User: The target is a bacterial 3-hydroxyisobutyrate dehydrogenase.

Target sequence: MARAVPLMECYAARIVHVGGAGAGQTTKMANQMCIAGVLGGLSEAIRLAQAADLDTERVFEAISGGAAQSWQMDNRWSTMTKGEFDHGFAIDWMRKDLGHALDEAKRLGLSAPVTALVDQFYARVQSDGGARQDTSALIRHLPEGENR

Starting minibinder: HHLNPEALSEEEADYVMDEYERHLREVAGAVLSPEDERISQDISDAFLHFENLEYRKGSPKSPEDAARIDRAIAAVGQLVLDLIELLRERRRQ

Folding the sequences together gives this model.
């Protein structure tokens, strides 16, 4: 225990103890629910920019400093537009996390429709060879526009 | 179980994930003492940091930073496994 705590603090943004039994697991569920929502929106925004034939790097420069900013946008916009996903947090792992969140939401009588929808998009990407790809490979459920 | 402290293989990272999932199932049906509830919370906190480091693995600032991230992932992954085993041992008593 003691040997790993300094390394955690070195690479962790902050250690926050949230509360009693199960609070850590629920906090983790909330974290992944937020990421799923961000990547869902980010995927659609990138595809919109591509379908409109915009320079996606210029779109990123225009929006990344504003209210739409997120860690996922900052660290995944470029790789998402290039189709690079062999890195990061595996979709297999994300789907386990979202499954736990959906089960907990059901137990608490809570509606989690965004989580449920994004989990189904991940299911499609997972079955299409994306199981070990980064969570940003979510964008693959939206193929690049071929409309002319 | 002893992880490679320099960097986890894909199989080692999956093992950490699978053991955490097993831990969740084990505690879902259990009444834990206050001390064991604390250990379960520590397991979940450590695992959140393990996942956050995995996200950062996709965006290292340099080769030296990549190596530091890899070692941190391994150290935190080992902590998760050690805490799970501690809780299992306490519950056998």

Where does the binder sit?

Reply: Its first two helices cover a largely helical site, including the target's aromatic W71, F89 and W93, basic K28, K96 and R132, and a loop from I15 to G22. All structures and binding outcomes here are computed, with nothing measured.

User: What does E54H do in the binder's second helix?

Reply: E54 rests against target W93. The mutation is predicted to improve binding, and this variant becomes the reference for comparisons and further mutations. H54 touches both target F89 and W93, and binder F50 now meets W93 too. A ring probably suits this aromatic patch better than a carboxylate.

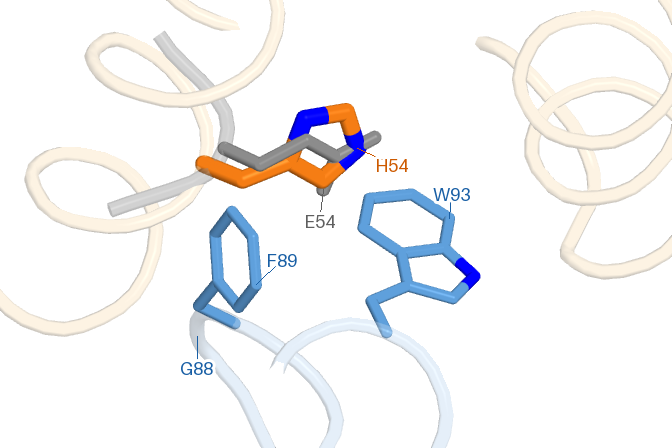
E54H is shown with the old side chain in gray, the new in orange, and target G88, F89 and W93 in blue. Here and below, any dashes link polar atoms that lie close in one sampled model; the text counts only contacts that most of the models share.

User: And M17Y, in the first helix?

Reply: M17 lies against target W93 and K96. Predicted binding is about the same, so methionine stays. Tyrosine keeps both contacts and hydrogen-bonds to target D97 and the W93 backbone, perhaps only repaying the cost of shedding water.

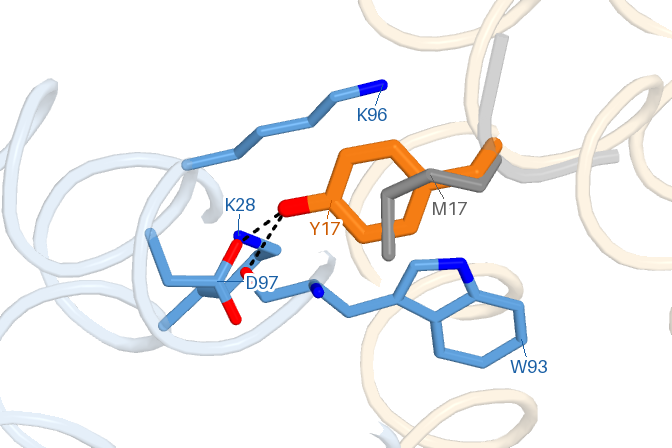
M17Y is shown with target K28, W93, K96 and D97.

User: What about L24T?

Reply: L24, in the first helix, touches target Q25 and H100. The modelled interaction holds steady, and the reference stands. Threonine reaches only Q25, suggesting that leucine's contact with H100 is dispensable.

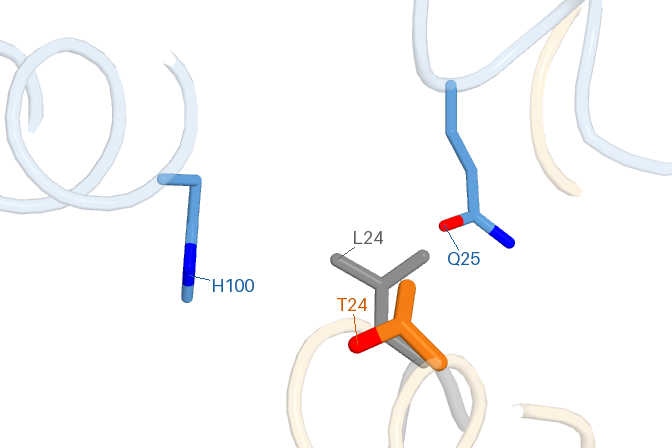
L24T appears beside target Q25 and H100.

User: How does F50Y+A72S fare?

Reply: F50 meets target W93, while A72, in the third helix, meets target Y11. The variant is expected to bind much like the reference and is set aside. Neither new residue holds a steady target contact, so both positions seem peripheral.

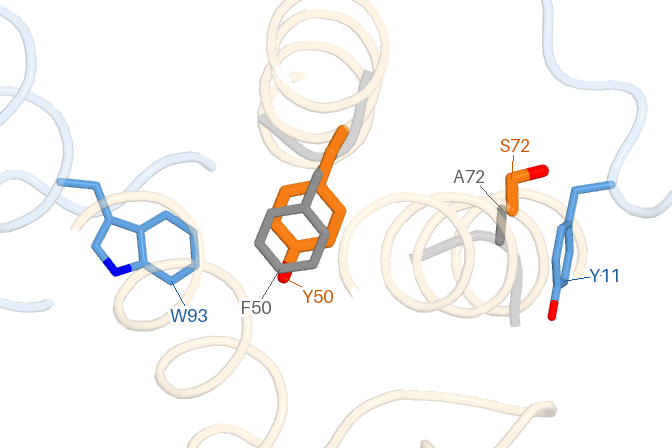
F50Y+A72S is shown with target Y11 and W93.

User: And L48S+S59F?

Reply: L48, in the second helix, contacts target K28 and N31; loop residue S59 hydrogen-bonds to target R76 and the N75 backbone. Predicted binding is little changed, and neither mutation is kept. S48 only grazes the target, while F59 lies against target R76, T79 and H87. Gains and losses may cancel.

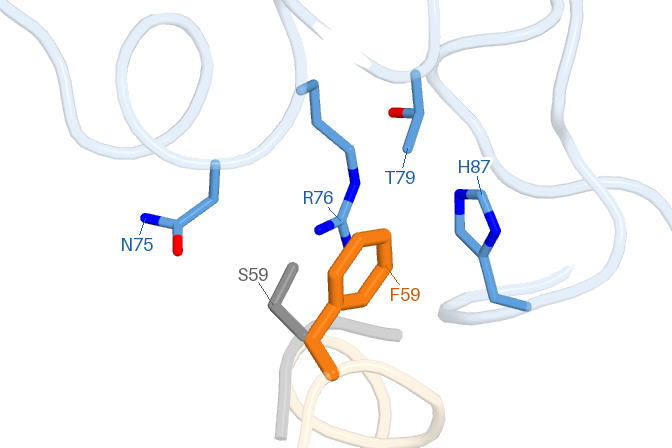
S59F is shown among target N75, R76, T79 and H87.

User: What happens with E10Q+E51N?

Reply: E10 forms a salt bridge with target R132, and E51 with target K28, though it also sits near the target's acidic D97. The modelled interaction is comparable, leaving the reference in place. Both bridges go, but Q10 still touches R132 and N51 touches target F89. Less repulsion from D97 may offset the loss.

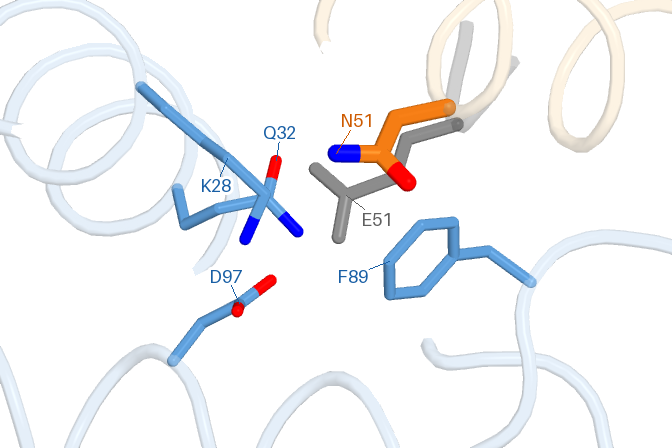
E51N appears with target K28, Q32, F89 and D97.

User: What about L24K+A72V?

Reply: L24 contacts target Q25 and H100, and A72 target Y11. This pair is predicted to destabilize the complex and is dropped. K24 hydrogen-bonds to H100 and V72 adds target L7, but binder M17, Y20 and L48 each lose a contact. Charge at 24 or bulk at 72 could be responsible.

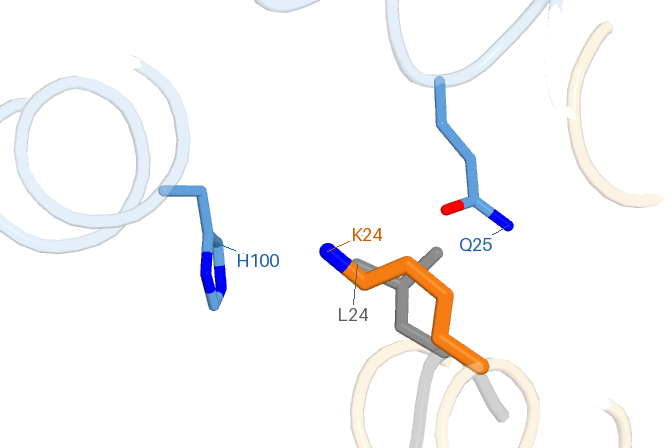
L24K is shown beside target Q25 and H100.

User: And D14A+G58E?

Reply: D14, in the first helix, hydrogen-bonds to target W93 and pairs with target R132. G58, ending the second helix, brushes target R76, H87 and G88. The variant is expected to be a far weaker binder and is discarded. It cannot be placed reliably, so its contacts are unknown. Alanine may remove an anchor, glutamate may crowd a tight spot, or both.

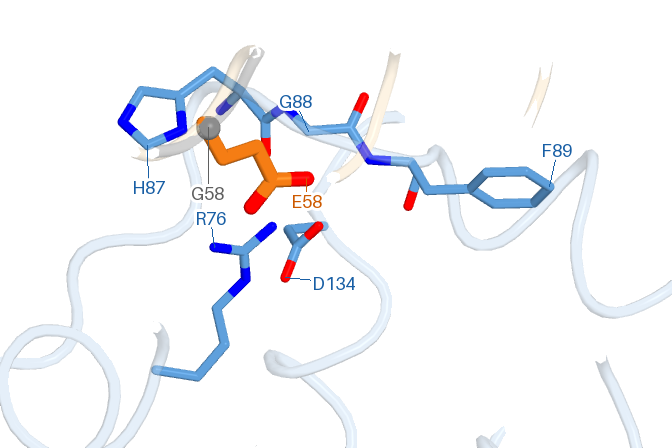
G58E, laid onto the reference pose, is shown with target R76, H87, G88, F89 and D134.

User: What does Q41N+D45M do?

Reply: From the second helix, Q41 hydrogen-bonds to the target's G24 backbone, and D45 to target H17. The modelled interaction gets stronger, making this the reference. N41 bonds to the backbone of target V18, G20, A23 and G24, while M45 nestles against target I15, V16, V18, G24 and T27. Binder D42 takes over the H17 bond. The shorter amide plausibly fits the loop while methionine covers nonpolar surface, though their contributions cannot be separated.

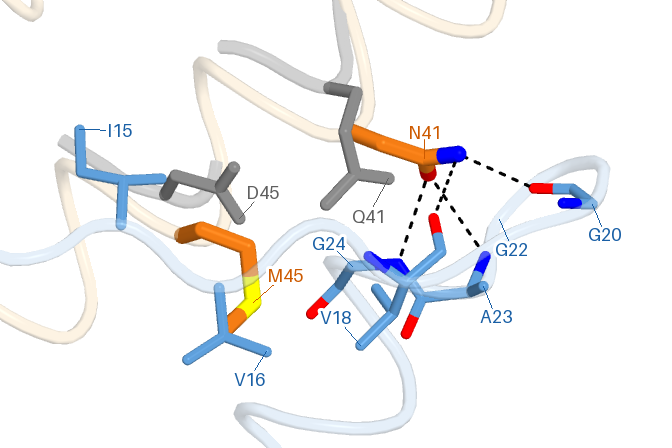
Q41N+D45M is shown with target I15, V16, V18, G20, A23 and G24.

User: How about L24N+E51Y?

Reply: L24 touches target Q25 and H100; E51 pairs with target K28 and touches target F89. No clear change in binding is predicted, so the reference stays. N24 hydrogen-bonds to Q25 and Y51 to target D97, but the pose shifts and other contacts disappear, possibly cancelling any benefit.

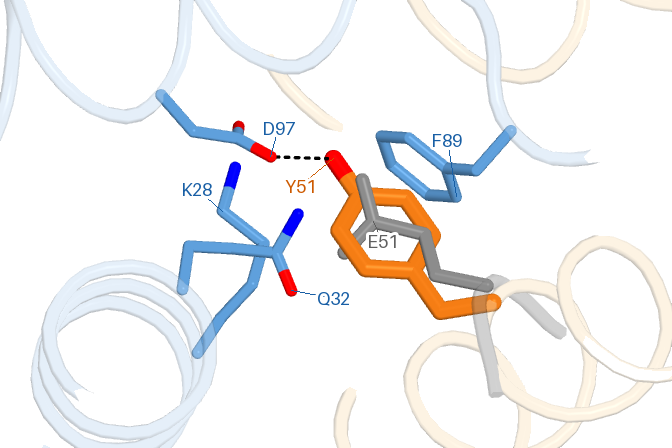
E51Y appears among target K28, Q32, F89 and D97.

User: And Y55W+R56E?

Reply: Y55, late in the second helix, sits among target I35, W71, F89 and T135 and hydrogen-bonds to target Q32. R56 only skims W71. The pair is predicted to stabilize the complex and joins the reference. W55 keeps those neighbours and trades the Q32 hydrogen bond for one to T135, while E56 remains marginal. The larger ring may fill the pocket better, although the charge reversal could also contribute.

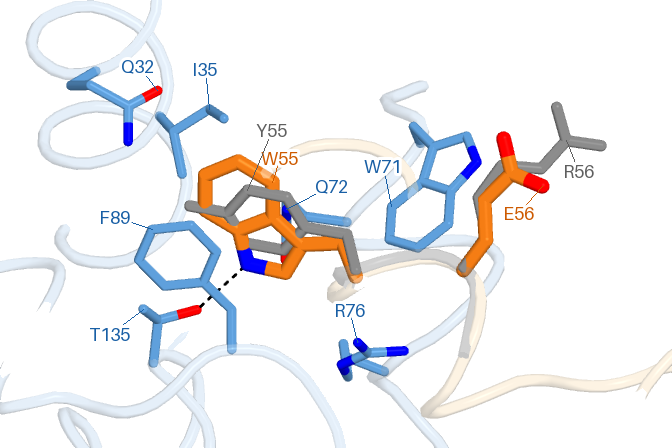
Y55W+R56E is shown with target Q32, I35, W71, R76, F89 and T135.

User: What about M17V?

Reply: M17 still contacts target W93 and K96. Expected binding is similar, and methionine is retained. Valine keeps only W93, which all three residues tried here touch, so that contact may suffice.

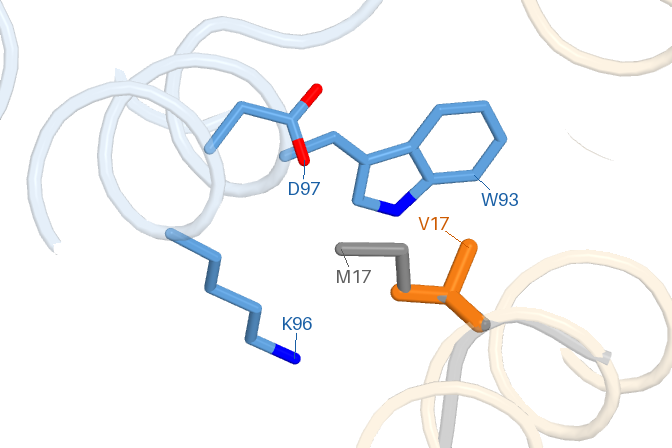
M17V appears with target W93, K96 and D97.

User: How does N41Y+E56L compare?

Reply: N41 bonds to the backbone of target V18, G20, A23 and G24, while E56 hardly reaches target W71. These mutations are predicted to impair binding and are not kept. Y41 bonds to the target's V16 and V18 backbone instead, and binder D42 and M45 lose loop contacts. Since L56 stays marginal, tyrosine's bulk is the likelier cause, though it is not tested alone.

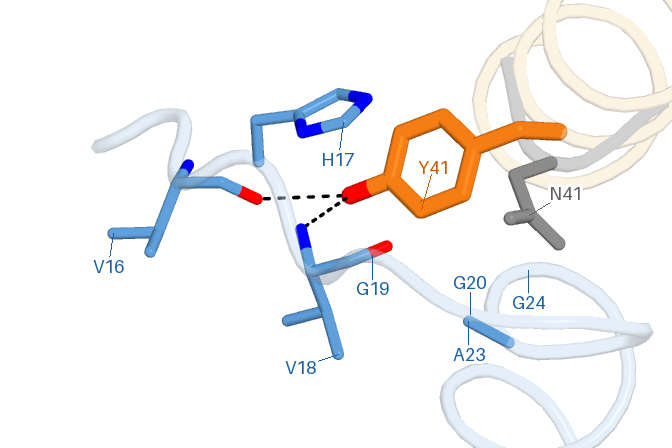
N41Y is shown with target V16 through G20, A23 and G24.

User: And D42N?

Reply: D42 touches target M8 and hydrogen-bonds to target H17. The modelled interaction stays level, and aspartate remains. N42 makes a backbone hydrogen bond with target Y11 instead, suggesting the H17 bond is replaceable.

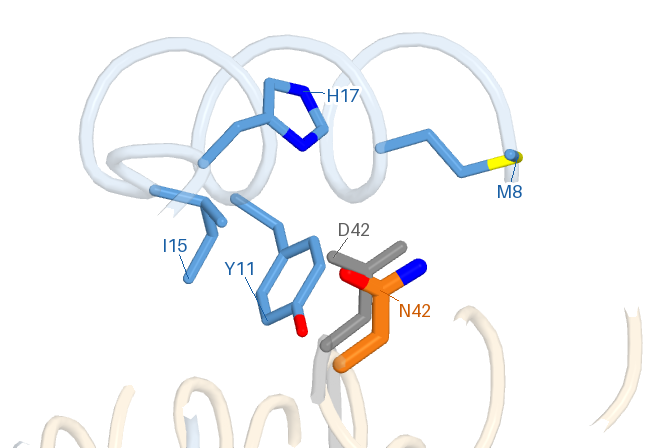
D42N appears with target M8, Y11, I15 and H17.

User: What does E37A do?

Reply: E37, early in the second helix, leans on target A21. Predicted binding is essentially unchanged, so the reference stands. Alanine keeps that contact, which apparently needs no long, charged side chain.

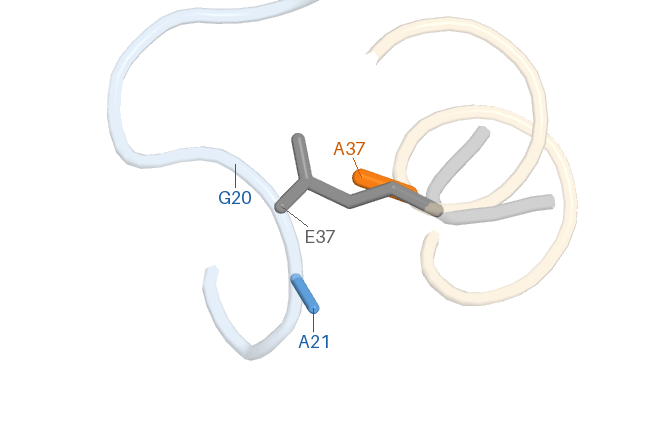
E37A is shown beside target G20 and A21.

User: Which design is best overall?

Reply: The one carrying Q41N+D45M+E54H+Y55W+R56E, which is expected to be a far stronger binder than the start.

Its sequence: HHLNPEALSEEEADYVMDEYERHLREVAGAVLSPEDERISNDISMAFLHFENLHWEKGSPKSPEDAARIDRAIAAVGQLVLDLIELLRERRRQ

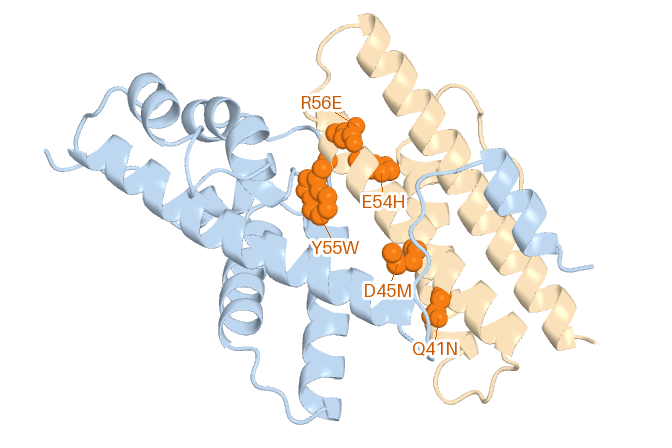
The whole complex shows the target in pale blue and the binder in pale orange, with side chains changed from the start as orange spheres.

User: What does this target want from a binder?

Reply: The predictions favor rings at binder positions 54 and 55: histidine against target F89 and W93, and tryptophan in the pocket of target I35, W71, F89 and T135. At the target's glycine-rich loop, they favor a short amide at binder 41 for backbone hydrogen bonds and a flexible nonpolar chain at 45. Of these preferences, only histidine is tested alone.

They also favor keeping binder D14, by target W93 and R132, and the tiny G58, since replacing both gives the largest predicted loss. A bulky ring at 41 is best avoided, as is lysine at 24 combined with valine at 72, though this evidence also comes from pairs. Binder positions 17, 37, 42 and 51 tolerate the replacements tried, and extra hydrogen bonds alone do not ensure stronger predicted binding.